Client: How does a nanobody grip a site that offers greasy helix side chains, acidic groups and the exposed backbone of a strand, all side by side? My target is a DUF4286 family protein from a Chitinophagaceae bacterium.

Target sequence: MIVYNITMQVSWAVHVAWRQWLADEYLPAILATGLFTHYQLVRVMEVDEEEGATYAMQLYSSDIQTFREFRNSHLPGLQNIERNLWGDNVFSFNSLMEVIN

Starting nanobody: EVQLVESGGGLVQPGGSLRLSCTTSTSFSNIIVIGWYRQAPGKQRELVASITSSGGTLYADSMKGRFTISRDNARNTVFLEMNNLTTEDTAVYYCNAYVRVSESQGEAYWGQGTQVTVSS

Predicted complex (target, then binder):
Amino acid sequence: MIVYNITMQVSWAVHVAWRQWLADEYLPAILATGLFTHYQLVRVMEVDEEEGATYAMQLYSSDIQTFREFRNSHLPGLQNIERNLWGDNVFSFNSLMEVIN
Amino acid sequence: EVQLVESGGGLVQPGGSLRLSCTTSTSFSNIIVIGWYRQAPGKQRELVASITSSGGTLYADSMKGRFTISRDNARNTVFLEMNNLTTEDTAVYYCNAYVRVSESQGEAYWGQGTQVTVSS
């Protein structure tokens, strides 16, 4: 089981609009690839929030090959949409992890 | 726990049309996105079309406006209208939905599939 974690720092200036877009557009578009078995969306606590809030989207794929399909075929387009819409108001970074059980 | 049941597949001639249905055991208010995927023999499963809870639709480029996704919230049913079918559309068609299990979590559910065969 693979976890693709996307951490997003979102300025207060766009926070309300970004939350709506995440729920209505971005998350559904990611899920519509059919490459993840489940997801969890969380707010990161105990961090500096002077400039905005920090969220993490944790996307679970069944194996590394399925994740690589997402990265190679879908991720660049999704990242372009995010960058074009939000610019410097949203800063994203990611990590690829394996579930240890 | 959530069940998706596809129907409407079958044998059709090239140039023909079919309408697929997917009925869910949960209300669409619990569904983040629901859509159709297909898998031809020896190929990877691919997106055909999806529709979000807000009504936004997404189609794979290869469908070229030949396919239409729609939903009926009262009947918990999503439809795929497929027109101008070719032999390259022959596949098993699967319904998939991401269902909210809490305010911050959701899970994927898949139907068993319905066969579409385009043959003269």
């Amino acid at each position: 089981m693979i976890v693709y974690n996307i951490t997003m720092q979102v300025s207060w200036a766009v926070h309300v609009a970004w939350r709506q877009w995440l729920a209505d557009e971005y998350l559904p578009a990611i899920l519509a690839t059919g490459l993840f078995t489940h997801y969890q969306l969380v707010r990161v606590m105990e961090v500096d929030e002077e400039e905005g809030a920090t969220y993490a989207m944790q996307l679970y794929s069944s194996d590394i090959q399925t994740f690589r399909e997402f990265r190679n075929s879908h991720l660049p387009g999704l990242q372009n949409i995010e960058r074009n819409l939000w610019g410097d108001n949203v800063f994203s970074f990611n990590s690829l992890m394996e579930v240890i059980n | 726990e959530v069940q998706l049941v596809e129907s409407g597949g079958g044998l059709v001639q090239p140039g023909g049309s079919l309408r697929l249905s997917c009925t869910t055991s949960t209300s669409f208010s619990n569904i983040i996105v629901i859509g159709w995927y297909r898998q031809a023999p020896g190929k990877q499963r691919e997106l055909v079309a999806s529709i979000t809870s807000s009504g936004g639709t997404l189609y794979a480029d290869s469908m070229k406006g030949r396919f239409t996704i729609s939903r009926d919230n009262a009947r918990n049913t999503v439809f795929l209208e497929m027109n101008n079918l070719t032999t390259e559309d022959t596949a098993v068609y699967y319904c998939n939905a991401y269902v909210r299990v809490s305010e911050s979590q959701g899970e994927a559910y898949w139907g068993q599939g319905t066969q579409v065969t385009v043959s003269s």

Consultant: Each surface asks for different chemistry: nonpolar packing, polar partners or backbone hydrogen bonds. At the start, the binder's I32, V33 and T52 meet the helix around target P28, while its CDR3 residues 104 to 108 run along the strand from target T37 to L41. Numbering is sequential along each chain, not an antibody scheme. Every structure and binding effect here is computed, not measured.

Client: The first round makes S104->Y and G106->F. These binder residues form backbone hydrogen bonds with target L41 and Y39, respectively.

Consultant: The modelled interface deteriorates sharply, and the starting design remains the running best. No reliable pose emerges. Two new rings may crowd the paired strands, but their effects can't be separated.

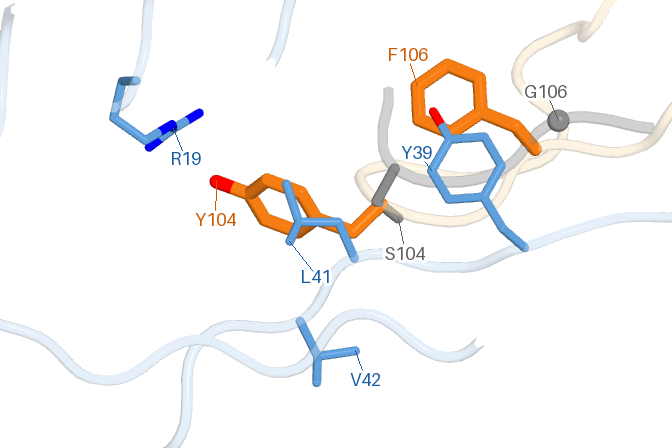
S104->Y and G106->F near target Y39 and L41, with old side chains gray, new ones orange and target residues blue. Throughout, dashed lines are the polar contacts of just the one model drawn; the text follows the consensus of the predictions, so the two can differ.

Client: What about E107->Y? The glutamate rests against target H38.

Consultant: That is expected to help, and it becomes the running best. Tyrosine keeps the same partner, probably offering the histidine ring a broader surface than a flexible acid does.

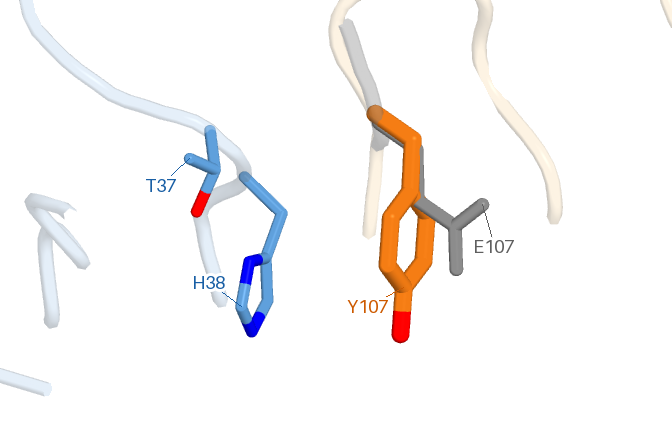
E107->Y beside target T37 and H38.

Client: Next come Q105->Y, G106->F, Y107->L and A108->W. Q105 hydrogen-bonds to target Q40, G106 pairs with Y39, Y107 touches H38, and A108 pairs with and touches T37.

Consultant: This scores far below the running best, with no dependable placement of the binder. So much added bulk may prevent strand pairing, though no single mutation can be blamed.

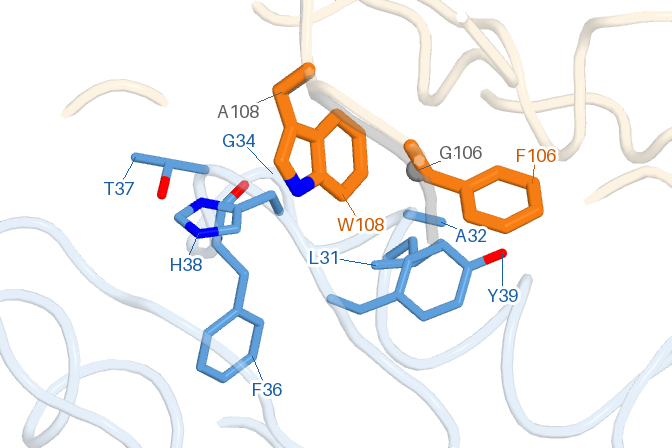
G106->F and A108->W laid onto the earlier pose, near target L31, T37 and Y39.

Client: And L58->E, Y98->S, G106->K and Y107->F? L58 has no steady partner. Y98 touches target L31 and F36 and hydrogen-bonds to the F36 backbone, while G106 and Y107 meet Y39 and H38.

Consultant: Together they are expected to reduce affinity greatly. The pose is too uncertain to read contacts from, although every mutant that has lost its pose so far replaces G106.

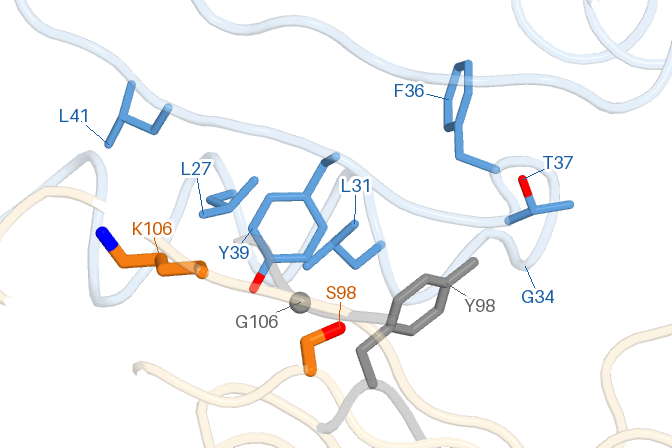
Y98->S and G106->K near target L31, F36 and Y39.

Client: Take G106->T alone, then. The glycine's backbone bonds to that of target Y39.

Consultant: The modelled interface deteriorates severely, and no convincing pose remains. This one mutation is enough. Glycine has no side chain, so threonine's branch may demand room that isn't there.

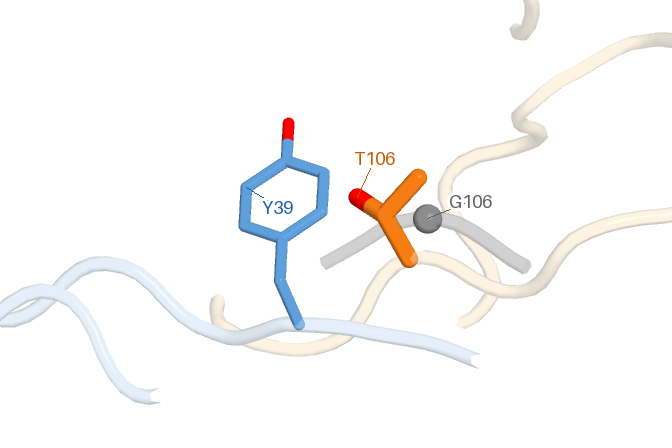
G106->T beside target Y39.

Client: How does G106->N fare at that same backbone contact with target Y39?

Consultant: It too is expected to hurt badly, again leaving the pose unsettled. Asparagine branches farther from the backbone, so threonine's particular shape is unlikely to be the whole problem.

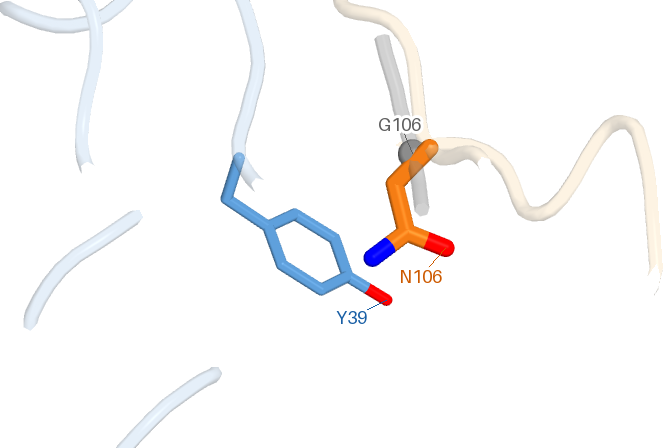
G106->N laid onto the earlier pose, beside target Y39.

Client: Now I32->P, T52->I, Y98->W and Y107->W. I32 lies against target P28, L31 and Y39, T52 against P28, Y98 against L31 and F36, and Y107 against H38.

Consultant: The set scores far below the running best. I52 and W107 keep their partners, and W98 spreads across target L31 and F36 through Y39. But P32 retains only P28, binder Q105 loses its hydrogen bond, and A108 stops packing on target T37. New bonds elsewhere, including binder S54 to target E25, apparently don't compensate.

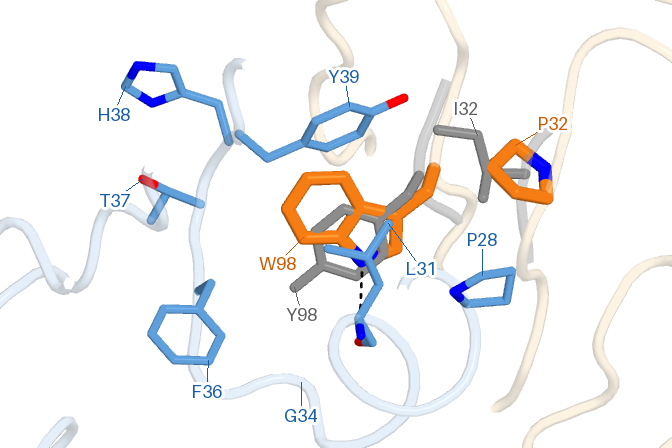
Y98->W and I32->P near target P28, L31, F36 and Y39.

Client: What happens with G106->I, replacing the glycine paired with target Y39?

Consultant: Predicted affinity falls steeply. The backbone bond survives, and isoleucine reaches target L27, L31 and Y39. However, binder I32 loses L31 and Y39, and V33 loses P28. I infer that a side chain at 106 competes for space that CDR1 otherwise fills.

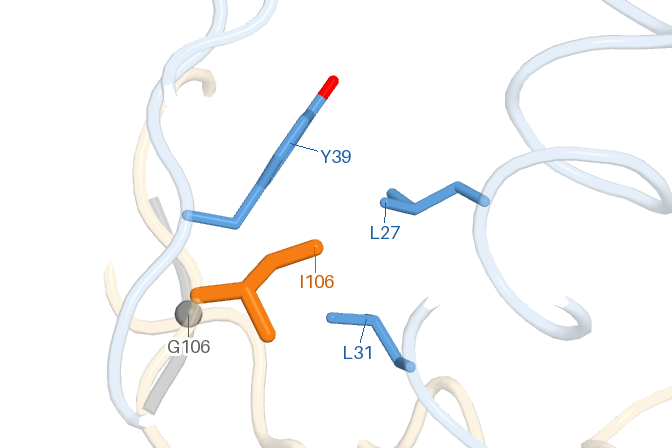
G106->I among target L27, L31 and Y39.

Client: Consider I32->V with A108->F. I32 contacts target P28, L31 and Y39, and A108 sits on T37 with a backbone bond.

Consultant: The pair is expected to hurt greatly, and the binder finds no trustworthy pose. A ring replacing a methyl is the more drastic change, but this round doesn't isolate it.

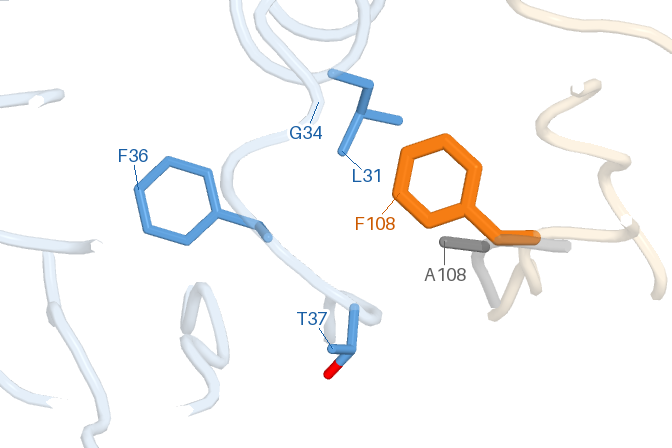
A108->F near target G34, F36 and T37.

Client: And Y107->I, where the tyrosine leans on target H38?

Consultant: The modelled interface deteriorates markedly. Isoleucine only grazes target T37 and H38. Being nonpolar seems insufficient here, perhaps because a short, branched chain can't cover the histidine.

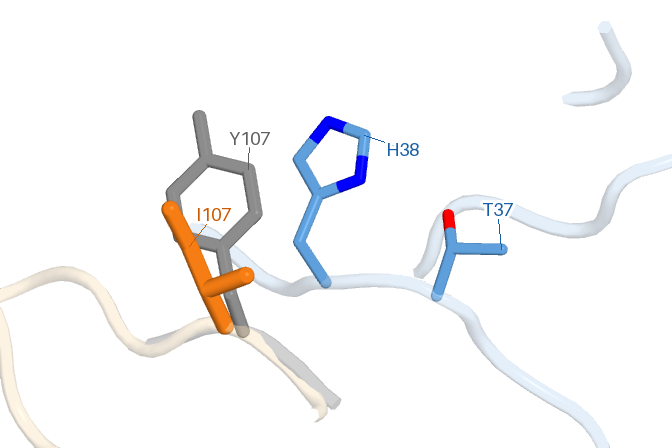
Y107->I beside target T37 and H38.

Client: Next are I32->K, L58->I, Y98->N and S104->P. I32 touches target P28, L31 and Y39, L58 nothing steadily, and Y98 L31 and F36. S104 pairs with L41.

Consultant: This scores below the running best and is set aside. I58 reaches target A29, N98 keeps only L31, and P104 packs on L41 while retaining the backbone bond. Binder Q105 loses its hydrogen bond, and K32 merely brushes the helix and Y39. A charge in that nonpolar patch is a plausible cost, though not an isolated one.

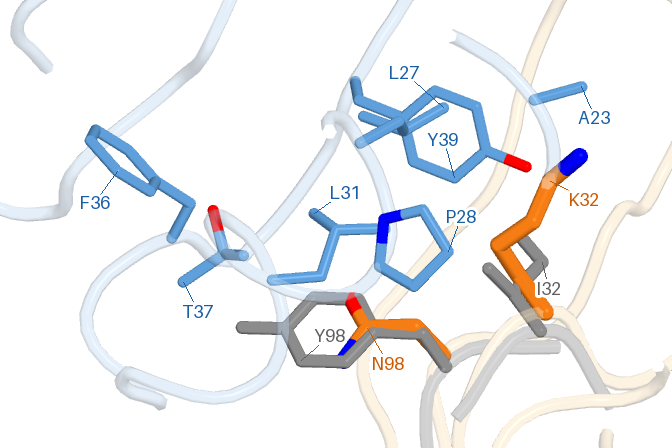
I32->K and Y98->N near target P28, L31, F36 and Y39.

Client: What of T52->S, G56->S, Y98->N and Y107->E? T52 touches target P28, G56 has no regular partner, Y98 meets L31 and F36, and Y107 meets H38.

Consultant: The modelled interface improves, and all four enter the running best. S52 keeps P28, and S56 gains a hydrogen bond to target E25. Binder S54 now packs on target D24, and V33 on A32. Meanwhile N98 holds only L31, E107 hardly reaches the strand, and Q105 loses its hydrogen bond. Hydroxyls suit the acidic patch and may outweigh those losses, but the credit belongs to the set.

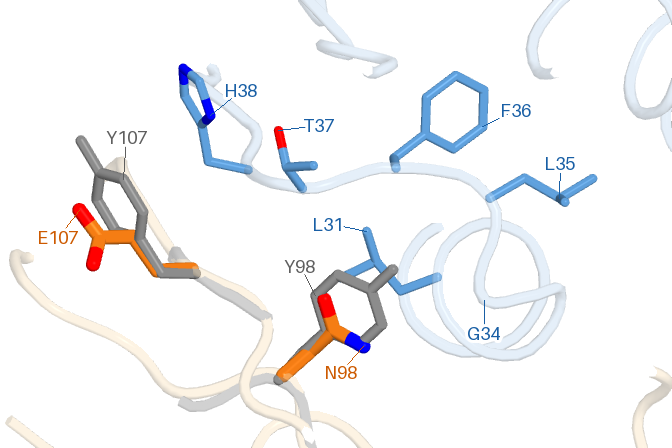
Y98->N and Y107->E near target L31, F36 and H38.

Client: Then S54->M and S56->H? S54 touches target D24 and hydrogen-bonds to its backbone, and S56 bonds to E25.

Consultant: Predicted affinity is essentially unchanged, so the serines stay. M54 keeps the packing without the hydrogen bond, and H56 still bonds to E25. This edge seems to allow some variety.

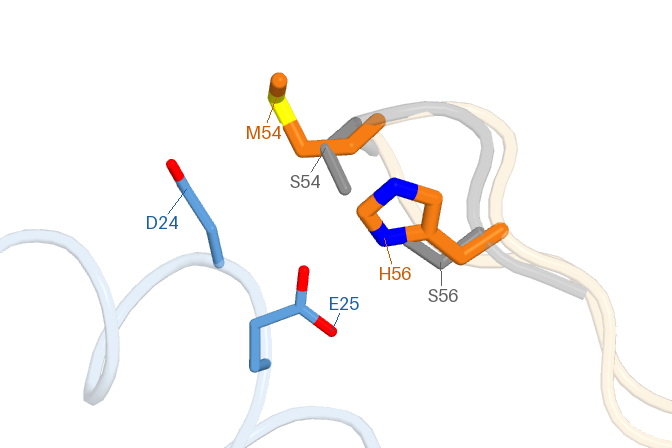
S54->M and S56->H beside target D24 and E25.

Client: How about I32->F? The isoleucine nestles against target P28, L31 and Y39.

Consultant: That is expected to reduce affinity substantially. Phenylalanine keeps only Y39, and binder V33 loses target A32. The ring is probably too large to settle between helix and strand.

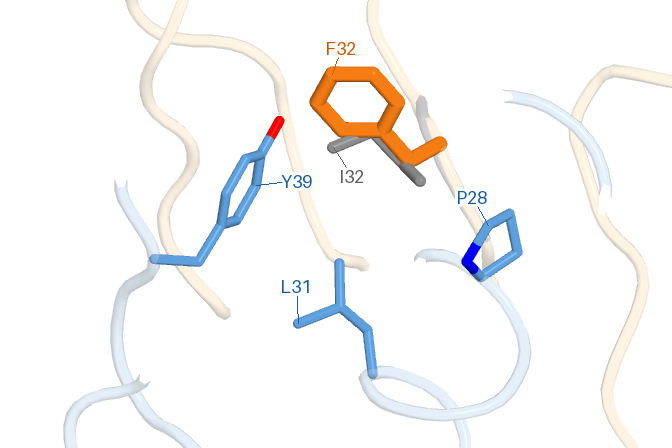
I32->F near target P28, L31 and Y39.

Client: Now S54->F with A108->L. S54 touches and bonds to target D24, and A108 does likewise with T37.

Consultant: They score far below the running best. F54 touches D24 without the hydrogen bond, while L108 keeps its T37 contacts and adds target G34. The contacts don't explain so large a drop, especially as M54 gives up the same bond.

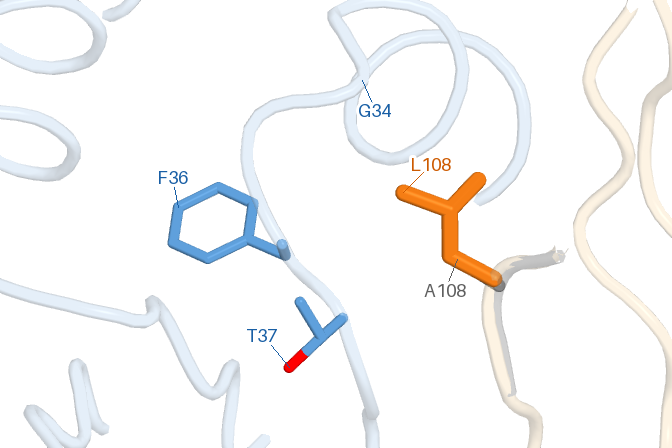
A108->L near target G34, F36 and T37.

Client: What about I32->V with E107->Y? I32 contacts target P28, L31 and Y39, while E107 scarcely meets T37 and H38.

Consultant: This pair is expected to enhance affinity and becomes the running best. V32 keeps all three partners and adds target L27, Y107 restores packing on H38, and binder S104 now packs on L41. Tyrosine has already helped alone, so valine's share is uncertain. Its fit here does cast suspicion on A108->F in the earlier pairing, though the background differs.

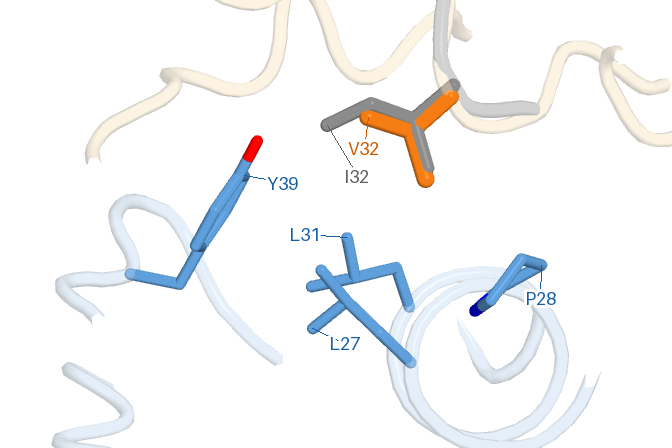
I32->V among target L27, P28, L31 and Y39.

Client: And S52->D, N98->P, G106->S and Y107->T? The present residues meet target P28, L31, Y39 and H38, in that order.

Consultant: The modelled interface deteriorates drastically, with no credible pose. Replacing G106 could be enough, and an aspartate near target D24 and E25 may add repulsion, but neither is isolated here.

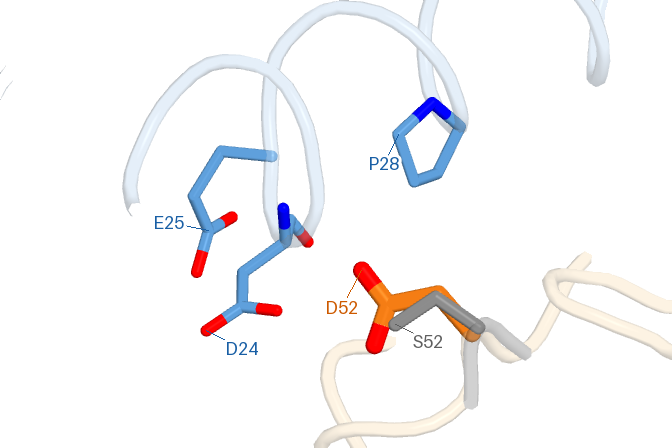
S52->D laid onto the earlier pose, near target D24, E25 and P28.

Client: Which design comes out best overall?

Consultant: The one carrying I32->V, T52->S, G56->S, Y98->N and E107->Y. It scores far above the start, and its interface is confidently predicted.

Final sequence: EVQLVESGGGLVQPGGSLRLSCTTSTSFSNIVVIGWYRQAPGKQRELVASISSSGSTLYADSMKGRFTISRDNARNTVFLEMNNLTTEDTAVYYCNANVRVSESQGYAYWGQGTQVTVSS

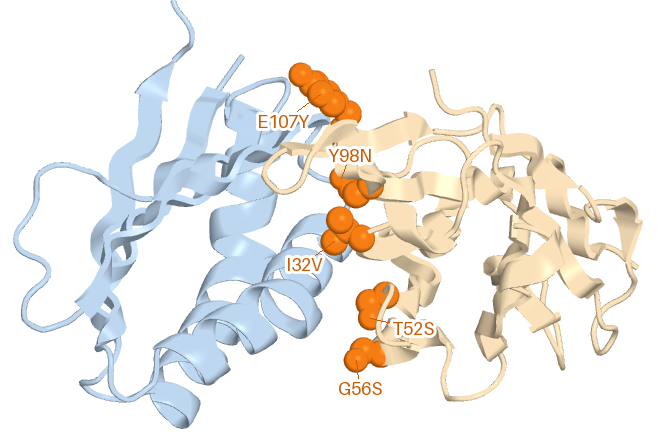
The whole final complex, with the target pale blue, the binder pale orange and side chains that differ from the start as orange spheres.

Client: So what does this target want from a binder?

Consultant: The predictions favor a CDR3 that pairs backbone to backbone with the target strand, through binder S104, G106 and A108 to target L41, Y39 and T37. Glycine at 106 is the clearest preference, since every design replacing it scores far lower. Tyrosine at 107 is favored against target H38. Alanine is the safer choice at 108, although larger residues appear there only alongside other mutations.

On the helix, the predictions favor compact nonpolar side chains at binder 32 and 33, covering target P28 and L31, with framework Y37 bonding to the backbone of target A32. Serine at binder 52 and asparagine at 98 suffice to touch P28 and L31. Hydrogen-bond donors at binder 54 and 56 suit target D24 and E25, with some latitude.

They disfavor a side chain at 106, phenylalanine at 32 and isoleucine at 107. Avoid adding bulk merely to gain contacts, because here it can displace neighbors that already fit.